# Stepwise mutation of a nanobody against a DUF721 domain-containing protein

The target is a DUF721 domain-containing protein from Bacteroidota.

Target sequence: MEVFLPMKRQQTRALNEILEQTLNETGLAAGLETLRIHNAWNELIGEAAVKECGERSFREGVYTVRVKSSVLRCQLDMQKVFLTGKINALLNKTLVREIVIH

Starting nanobody, numbered sequentially along the chain: QVQLQESGGGLVQAGGSLRLSCTTSGRTVSSLFMSWFRQAPGEEREFVGAIRASDGSTDYADSVKGRFTISRDNAKNTFYLQMNSLKTEDTAVYYCAAIDPEELNLGSGSFYWGQGTQVTVSS

Computed backbone of the complex, before any changes:
């Protein structure tokens, strides 16, 4: 769903506000946030470790990651408080309240 | 920088008990996340249990819950695994492992491993 954009200089700020509100109302902002969190996770733990991850989800501040390797699962679980701080730093925003490793 | 030494392995009958010890050097046991893993022949290492440095909470694999207990003695810089009601399925090489909670180096570089100690449970 796209916001109609009238092309006035004075209206550019109001248009940005309307676009942001529309994204929030349609749930697109939440989906974009989840994609950003997935990308930040990939950057944080690296390509090799990502290959050991299964399903991942984000809901209500909780980022959940399934991990196939027992050793990596233990490592990530033991470091999850540290990882929570690091992922929020990459996002430049406090979006993740908790990481859950399965 | 961190060296781990396991001890206490051996041969025990099913239903018996055994206590493994892991002594750390280079860092205090309280500054590390400590865990036990085991590896049976032909299998990957599997998680047994861990103790969190921050609050001392423990976590265990389902297969050992209620039978195994993890503890530490900070004064002796020693990490323990008490194994009760042992089964033949518990036969494995047991490894003490440690990780720096604030060092993120995924893959082989983040865990400090001991050499392993053999536990054999006979029926």
């Amino acid at each position: 769903m796209e916001v109609f954009l009238p092309m006035k200089r004075q209206q550019t700020r109001a248009l940005n506000e309307i676009l942001e509100q529309t994204l929030n109302e349609t749930g697109l902002a939440a989906g974009l946030e989840t994609l950003r969190i997935h990308n930040a996770w990939n950057e944080l733990i690296g390509e090799a470790a990502v290959k050991e991850c299964g399903e991942r989800s984000f809901r209500e501040g909780v980022y959940t990651v399934r991990v196939k390797s027992s050793v990596l699962r233990c490592q990530l679980d033991m470091q999850k408080v540290f990882l929570t701080g690091k992922i929020n730093a990459l996002l430049n925003k406090t979006l993740v309240r908790e990481i859950v490793i399965h | 920088q961190v060296q781990l030494q396991e001890s206490g392995g051996g041969l025990v009958q099913a239903g018996g008990s055994l206590r493994l010890s892991c002594t750390t050097s280079g860092r205090t046991v309280s500054s590390l996340f400590m865990s036990w893993f085991r590896q049976a022949p032909g299998e990957e290492r599997e998680f047994v249990g861990a103790i969190r440095a921050s609050d001392g909470s423990t976590d265990y694999a389902d297969s050992v819950k209620g039978r195994f207990t993890i503890s530490r003695d900070n004064a002796k810089n020693t990490f323990y695994l008490q194994m009760n009601s042992l089964k033949t399925e518990d036969t494995a090489v047991y490894y003490c492992a440690a990780i720096d909670p604030e060092e993120l180096n995924l893959g082989s570089g983040s865990f400090y491993w001991g050499q392993g100690t053999q536990v054999t449970v006979s029926s």

All structures and binding outcomes here are computed predictions, with no experiment behind them.

## Step 1: Asp59 to Gly, Ile99 to Leu, Leu104 to Ile

These mutations make the nanobody a poorer predicted binder. In the starting design, which remains the template, Ile99 packs against target Gln75 and Gln79, Leu104 grazes target Leu44, Gln79, Phe82 and Leu83, and Asp59 has no stable contact. The variant cannot be placed reliably, so the cause is unresolved.

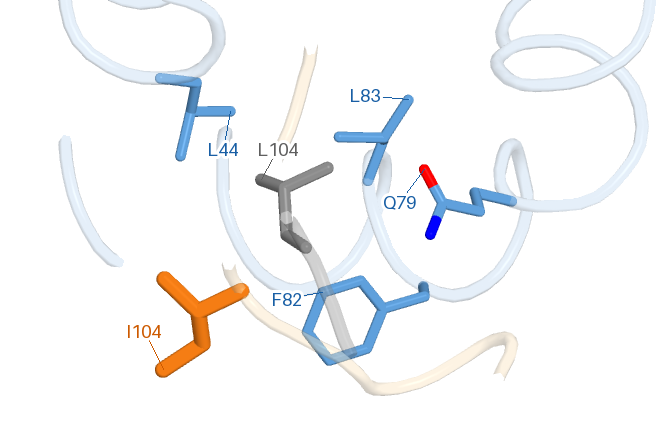
Leu104 to Ile, with the old side chain gray, the new one orange, and target Leu44, Gln79, Phe82 and Leu83 blue. Throughout, dashed lines are the polar contacts of just the one model drawn; the text follows the consensus of the predictions, so the two can differ.

## Step 2: Ile99 to Arg

Ile99 to Arg is expected to reduce affinity and is not kept. A long, charged side chain replaces a compact hydrophobic one where CDR3 meets target Gln75 and Gln79. This template may accommodate it poorly, but no dependable pose shows how.

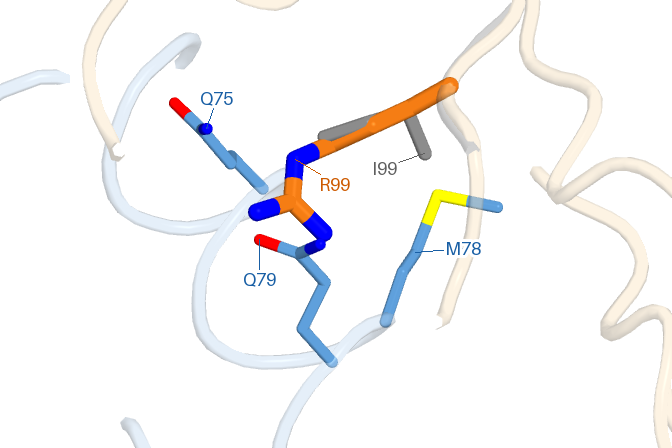
Ile99 to Arg, overlaid on the template's pose beside target Gln75, Met78 and Gln79.

## Step 3: Phe111 to Leu

Computed binding goes down with Phe111 to Leu, and the template stands. The CDR3 phenylalanine lies against target Val71, Cys74 and Gln75. The smaller leucine may cover this patch less well, although the variant's placement is uncertain.

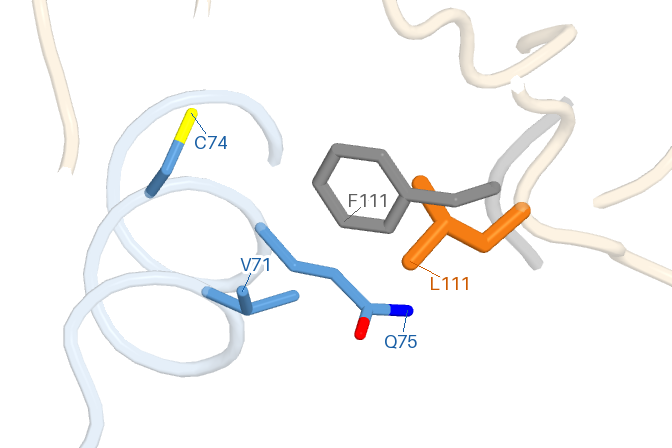
Phe111 to Leu, overlaid on the template's pose beside target Val71, Cys74 and Gln75.

## Step 4: Phe33 to Asn

Phe33 to Asn leaves predicted binding about the same and is not adopted. Both CDR1 residues rest against target Met78, and asparagine adds a hydrogen bond to its backbone. That bond may compensate for the lost aromatic surface.

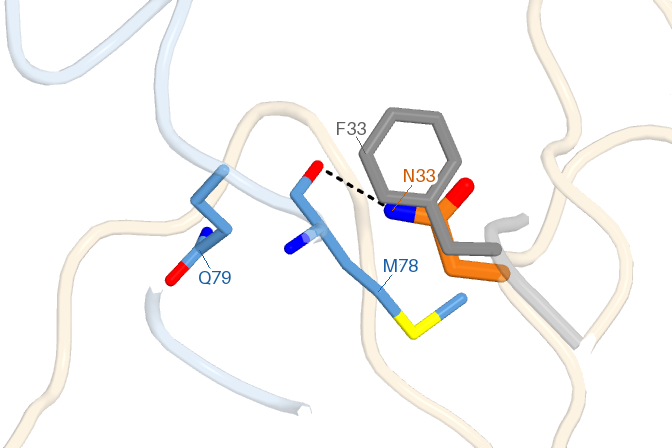
Phe33 to Asn beside target Met78 and Gln79.

## Step 5: Asp100 to Thr, Pro101 to Leu, Ser110 to Thr

This CDR3 combination is computed to be unfavorable and is dropped. In the template, Ser110 hydrogen-bonds to target Gln75, while Asp100 and Pro101 only brush target Gln79 and Phe82, respectively. Without a reliable pose for the variant, a disturbed bond cannot be distinguished from an altered loop shape.

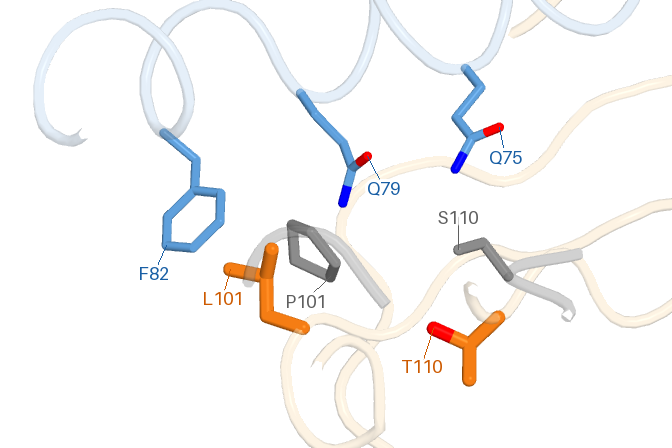
Ser110 to Thr and Pro101 to Leu, overlaid on the template's pose beside target Gln75, Gln79 and Phe82.

## Step 6: Phe33 to Asn, Ile99 to Arg, Leu106 to Phe, Phe111 to Leu

Together these mutations give a far better predicted binder, which becomes the template. In CDR3, Leu106 reaches target Ile45 and Gln75, whereas Phe106 also reaches Leu72 and Leu76, a hydrophobic surface suited to a broad ring. Binder Arg99 lies against target Gln75 and hydrogen-bonds to Gln79. Asn33 stays on target Met78, and Leu111 retains only target Gln75. New hydrogen bonds join binder Arg52 to the target Met78 backbone, and the binder Gly107 backbone to target Gln75.

Taken singly, the mutations at 33, 99 and 111 are neutral or unfavorable. This suggests that Phe106 matters, either by itself or by changing how the others fit, but the step does not isolate it.

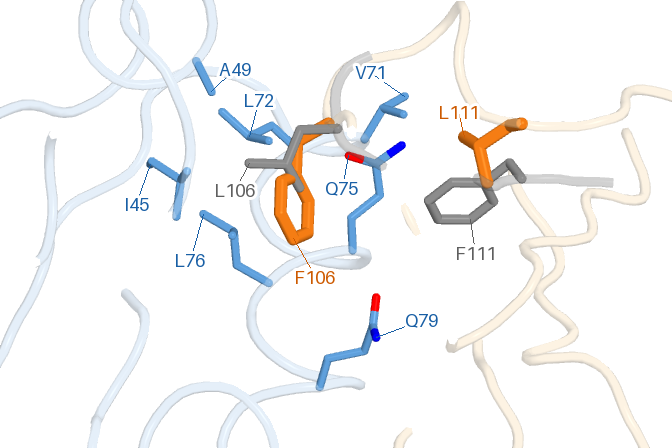
Leu106 to Phe and Phe111 to Leu among target Ile45, Val71, Leu72, Gln75 and Leu76.

## Step 7: Ala50 to Tyr, Ile51 to Leu, Pro101 to Thr

This set is expected to enhance affinity, and all three mutations enter the template. In CDR2, the small Ala50 touches only target Met78, while Tyr50 spreads across Cys74, Asp77 and Met78 and hydrogen-bonds to Asp77. A ring with a polar tip plausibly suits this mixed surface, though it is not tested alone. Binder residue 51 still only grazes target Met78, and residue 101 keeps its backbone bond to target Gln79.

Elsewhere, binder Glu102 and Leu104 gain packing on target Phe82 and Leu44, respectively, and the Glu103 backbone bonds to target Gln79. Backbone bonds from binder Phe47 to target Ser70 and from Gly107 to target Gln75 are lost.

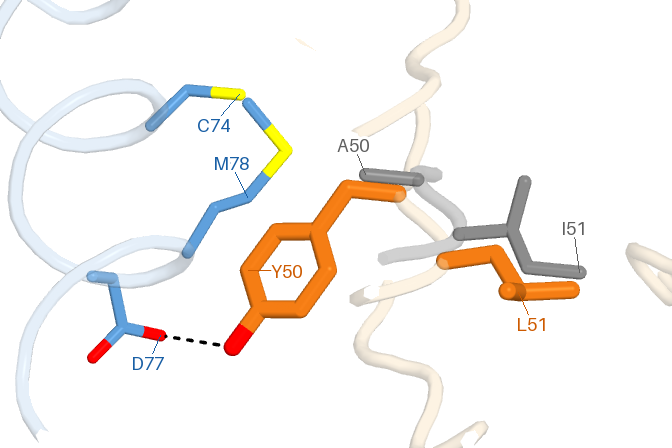
Ala50 to Tyr and Ile51 to Leu beside target Cys74, Asp77 and Met78.

## Step 8: Asp100 to Thr, Glu102 to Asp, Leu104 to Phe

Computed binding goes down sharply, so the template is retained. Binder Phe104 adds target Leu83 to its contacts with Leu44 and Phe82, but the shorter Asp102 no longer reaches target Phe82, and Thr100 has no lasting contact. Binder Arg99 loses its packing on target Gln75, and both Arg99 and Thr101 lose hydrogen bonds to target Gln79. CDR3 seems to be displaced, at a cost that a new backbone bond between binder Arg45 and target Ser70 does not offset.

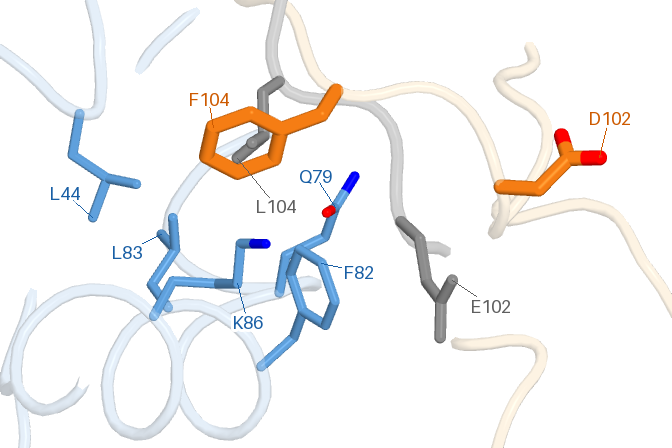
Leu104 to Phe and Glu102 to Asp near target Leu44, Gln79, Phe82 and Leu83.

## Step 9: Tyr50 to Ala, Thr101 to Pro, Leu104 to Ile, Phe106 to Leu

The result is a far poorer predicted binder and is discarded. Ala50 gives up target Cys74 and Asp77, Ile104 loses target Phe82, and Leu106 loses target Leu72 and Gln75, while Pro101 preserves the backbone bond to target Gln79. Thinner packing at several sites probably outweighs the gains, which include a salt bridge between binder Arg52 and target Asp77.

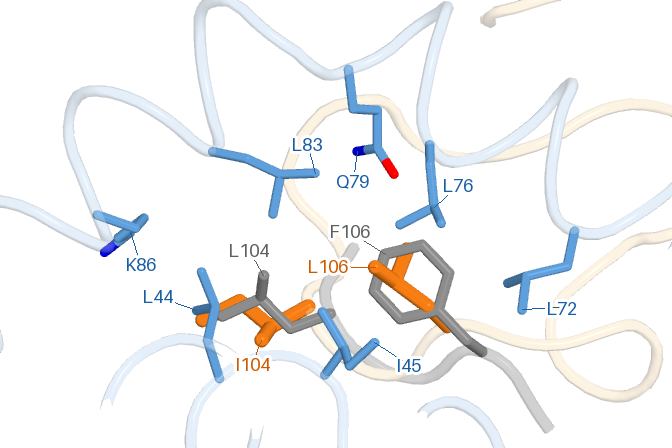
Phe106 to Leu and Leu104 to Ile among target Leu44, Ile45, Leu72, Leu76 and Leu83.

## Step 10: Arg52 to Ser, Asp100 to Arg, Thr101 to Arg, Ser110 to Leu

These mutations are computed to be strongly unfavorable, and none is kept. Leu110 lacks the hydroxyl that bonds to target Gln75, Arg101 loses the backbone bond to target Gln79, and Arg100 finds no steady partner. Ser52 retains only a bond to the target Met78 backbone. Packing of binder Arg99 on target Gln79 and of Leu104 on target Leu44 also disappears, suggesting a wider disturbance of CDR3.

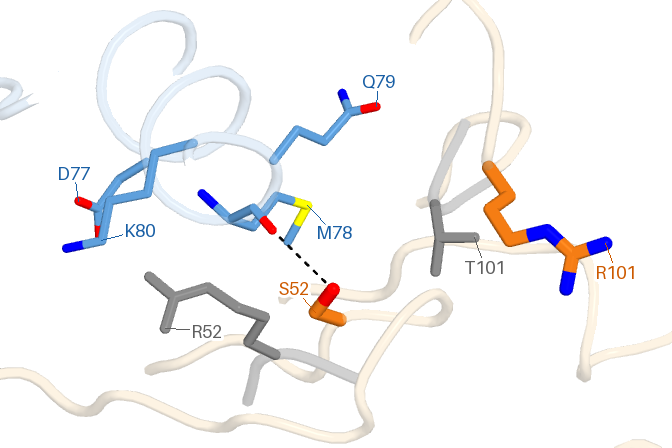
Arg52 to Ser and Thr101 to Arg beside target Asp77, Met78, Gln79 and Lys80.

## Step 11: Glu102 to Ile, Phe106 to Leu, Leu111 to Phe

This trio is expected to reduce affinity greatly and is set aside. In the template, Glu102 contacts target Phe82, Leu111 contacts target Gln75, and Phe106 spans target Ile45, Leu72, Gln75, Leu76 and Leu83. Removing that ring is a plausible cause, but the variant has no trustworthy pose and the other mutations may contribute.

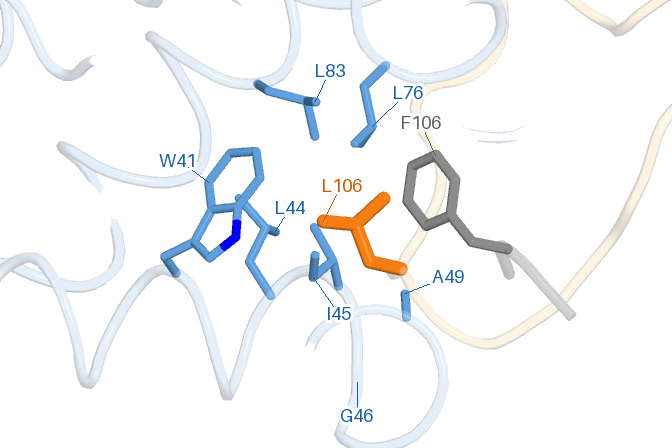
Phe106 to Leu, overlaid on the template's pose near target Leu44, Ile45, Leu76 and Leu83.

## Step 12: Arg52 to Ser

Arg52 to Ser alone makes little difference to computed binding, and the template keeps arginine. Arg52 lies against target Met78 and bonds to the backbones of Asp77 and Met78, but sits near the like charge of target Lys80. Serine keeps the Met78 bond, and binder Gly107 regains its bond to target Gln75. Relief from repulsion may help balance the lost contacts, and this mutation alone does not explain step 10.

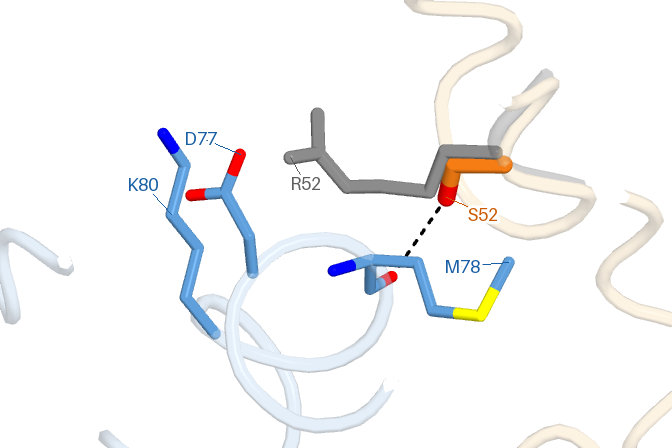
Arg52 to Ser beside target Asp77, Met78 and Lys80.

## Step 13: Asp100 to Ile

Asp100 to Ile yields a poorer predicted binder, so aspartate stays. Asp100 only skims target Gln79, and isoleucine makes no stable contact. Neighboring Thr101 loses its backbone bond to target Gln79, although Gly107 gains one to target Gln75. The aspartate may therefore act indirectly, by supporting the loop's shape.

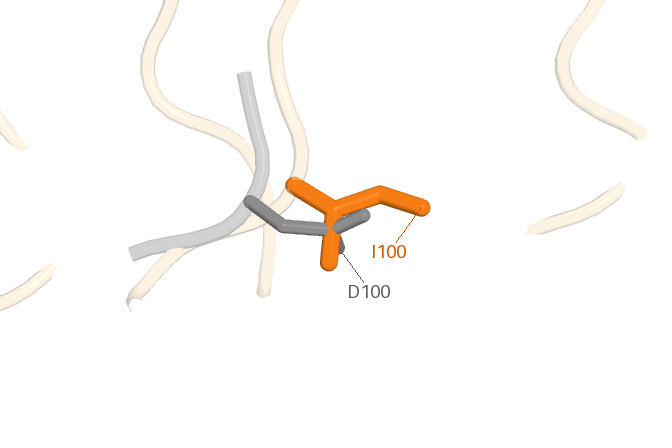
Asp100 to Ile, with no target residue near enough to be drawn.

## Step 14: Leu104 to Gly

With Leu104 to Gly, computed binding drops steeply, and the template is unchanged. The leucine rests on target Leu44 and Phe82. Glycine removes that hydrophobic side chain and may also loosen CDR3, though the variant cannot be positioned well enough to separate these effects.

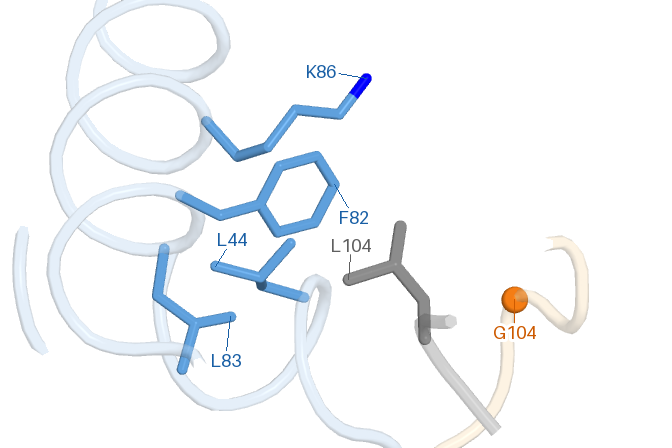
Leu104 to Gly near target Leu44, Phe82, Leu83 and Lys86.

## Step 15: Arg52 to Asp, Arg99 to Asn, Glu102 to Met, Ser110 to Leu

The combination is computed to be highly unfavorable and is not carried forward. No reliable pose emerges, but the template suggests liabilities. Asp52 would bring negative charge near target Asp77, Asn99 may be too short to span target Gln75 and Gln79, and Leu110 cannot reproduce serine's bond to Gln75. Whether Met102 keeps the contact with target Phe82 is unknown.

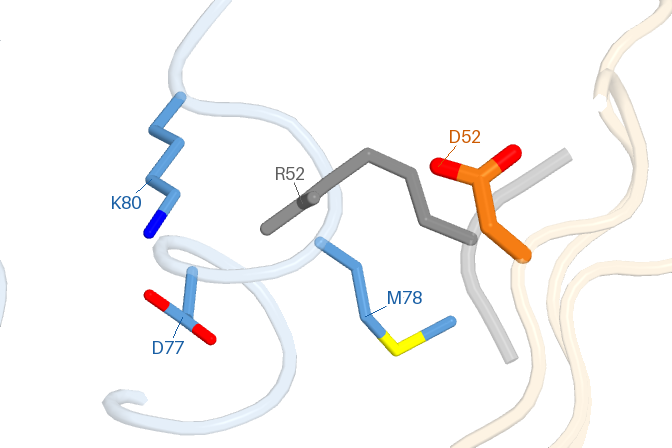
Arg52 to Asp beside target Asp77, Met78 and Lys80.

## Step 16: Met34 to Val

Predicted affinity is essentially unaffected by Met34 to Val, and methionine is retained. Either CDR1 residue makes only glancing contact with target Met78, consistent with a marginal role at the interface.

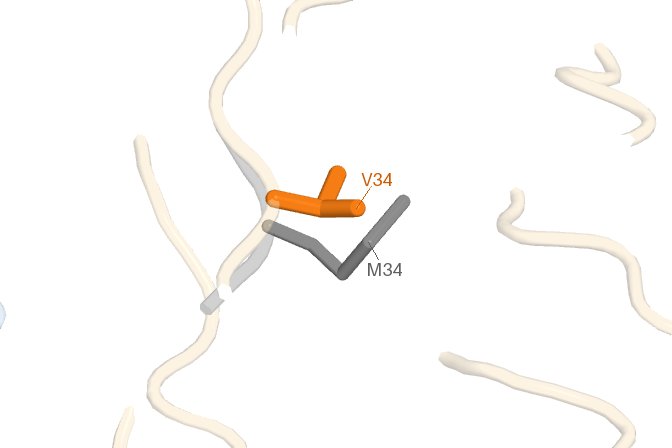
Met34 to Val, with no target residue within drawing distance.

## Step 17: Asn33 to Phe, Arg52 to Tyr, Thr101 to Ser, Leu104 to Trp

This variant is a much poorer predicted binder and does not replace the template. Before mutation, Asn33 and Arg52 both contact target Met78, Thr101 bonds to target Gln79, and Leu104 meets target Leu44 and Phe82. Three new aromatic side chains might crowd these sites, but the pose is too uncertain to tell.

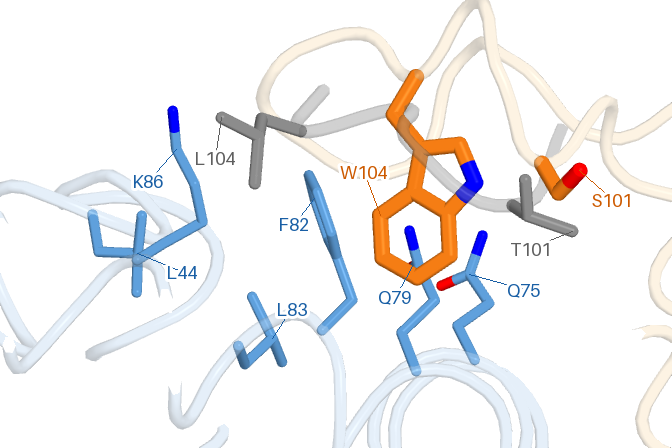
Leu104 to Trp and Thr101 to Ser, overlaid on the template's pose near target Leu44, Gln79, Phe82 and Leu83.

## Step 18: Thr101 to Pro

Thr101 to Pro is expected to enhance affinity and is adopted. Both residues bond to target Gln79 through the backbone, but with proline the backbone bonds from binder Phe47 to target Ser70 and from Gly107 to target Gln75 return. Its rigid ring may hold CDR3 in a better-fitting shape. By inference, step 7 gains despite Thr101, and the loss in step 9 stems from the mutations accompanying proline.

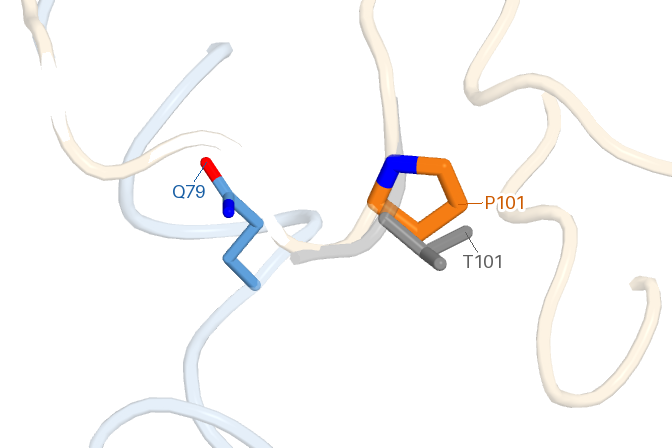
Thr101 to Pro beside target Gln79.

## The resulting design and what the predictions favor

The best design is that of step 18, a far better predicted binder than the start. It carries Phe33 to Asn, Ala50 to Tyr, Ile51 to Leu, Ile99 to Arg, Leu106 to Phe and Phe111 to Leu.

Final sequence: QVQLQESGGGLVQAGGSLRLSCTTSGRTVSSLNMSWFRQAPGEEREFVGYLRASDGSTDYADSVKGRFTISRDNAKNTFYLQMNSLKTEDTAVYYCAARDPEELNFGSGSLYWGQGTQVTVSS

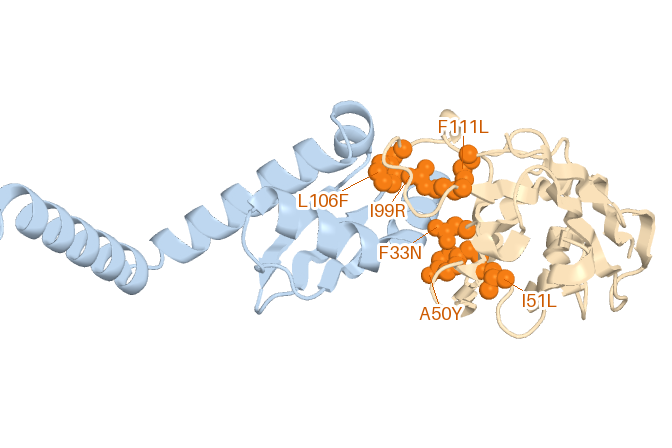
The final complex, with the target pale blue, the binder pale orange and side chains that differ from the start as orange spheres.

On this helical site, the predictions favor hydrophobic packing from CDR3, with an aromatic Phe106 against target Ile45, Leu72, Leu76 and Leu83, and an aliphatic Leu104 against target Leu44 and Phe82. Target Gln75 and Gln79 call for hydrogen-bond partners, supplied by binder Arg99, Ser110 and the loop backbone, which Asp100 and Pro101 appear to shape. Binder Tyr50 offers both a ring and a hydroxyl to target Cys74, Asp77 and Met78, while framework Phe37, Phe47 and Trp113 together cover target Val71 and Cys74. Binder positions 33, 34 and 52 tolerate the single substitutions tried.

The predictions disfavor glycine at 104, isoleucine at 100, and combinations that shrink Phe106 or strip hydrogen bonds from the two target glutamines. Context also matters: Arg99 and Leu111 are each unfavorable alone in the starting nanobody, so they are supported only as part of the set that includes Asn33 and Phe106.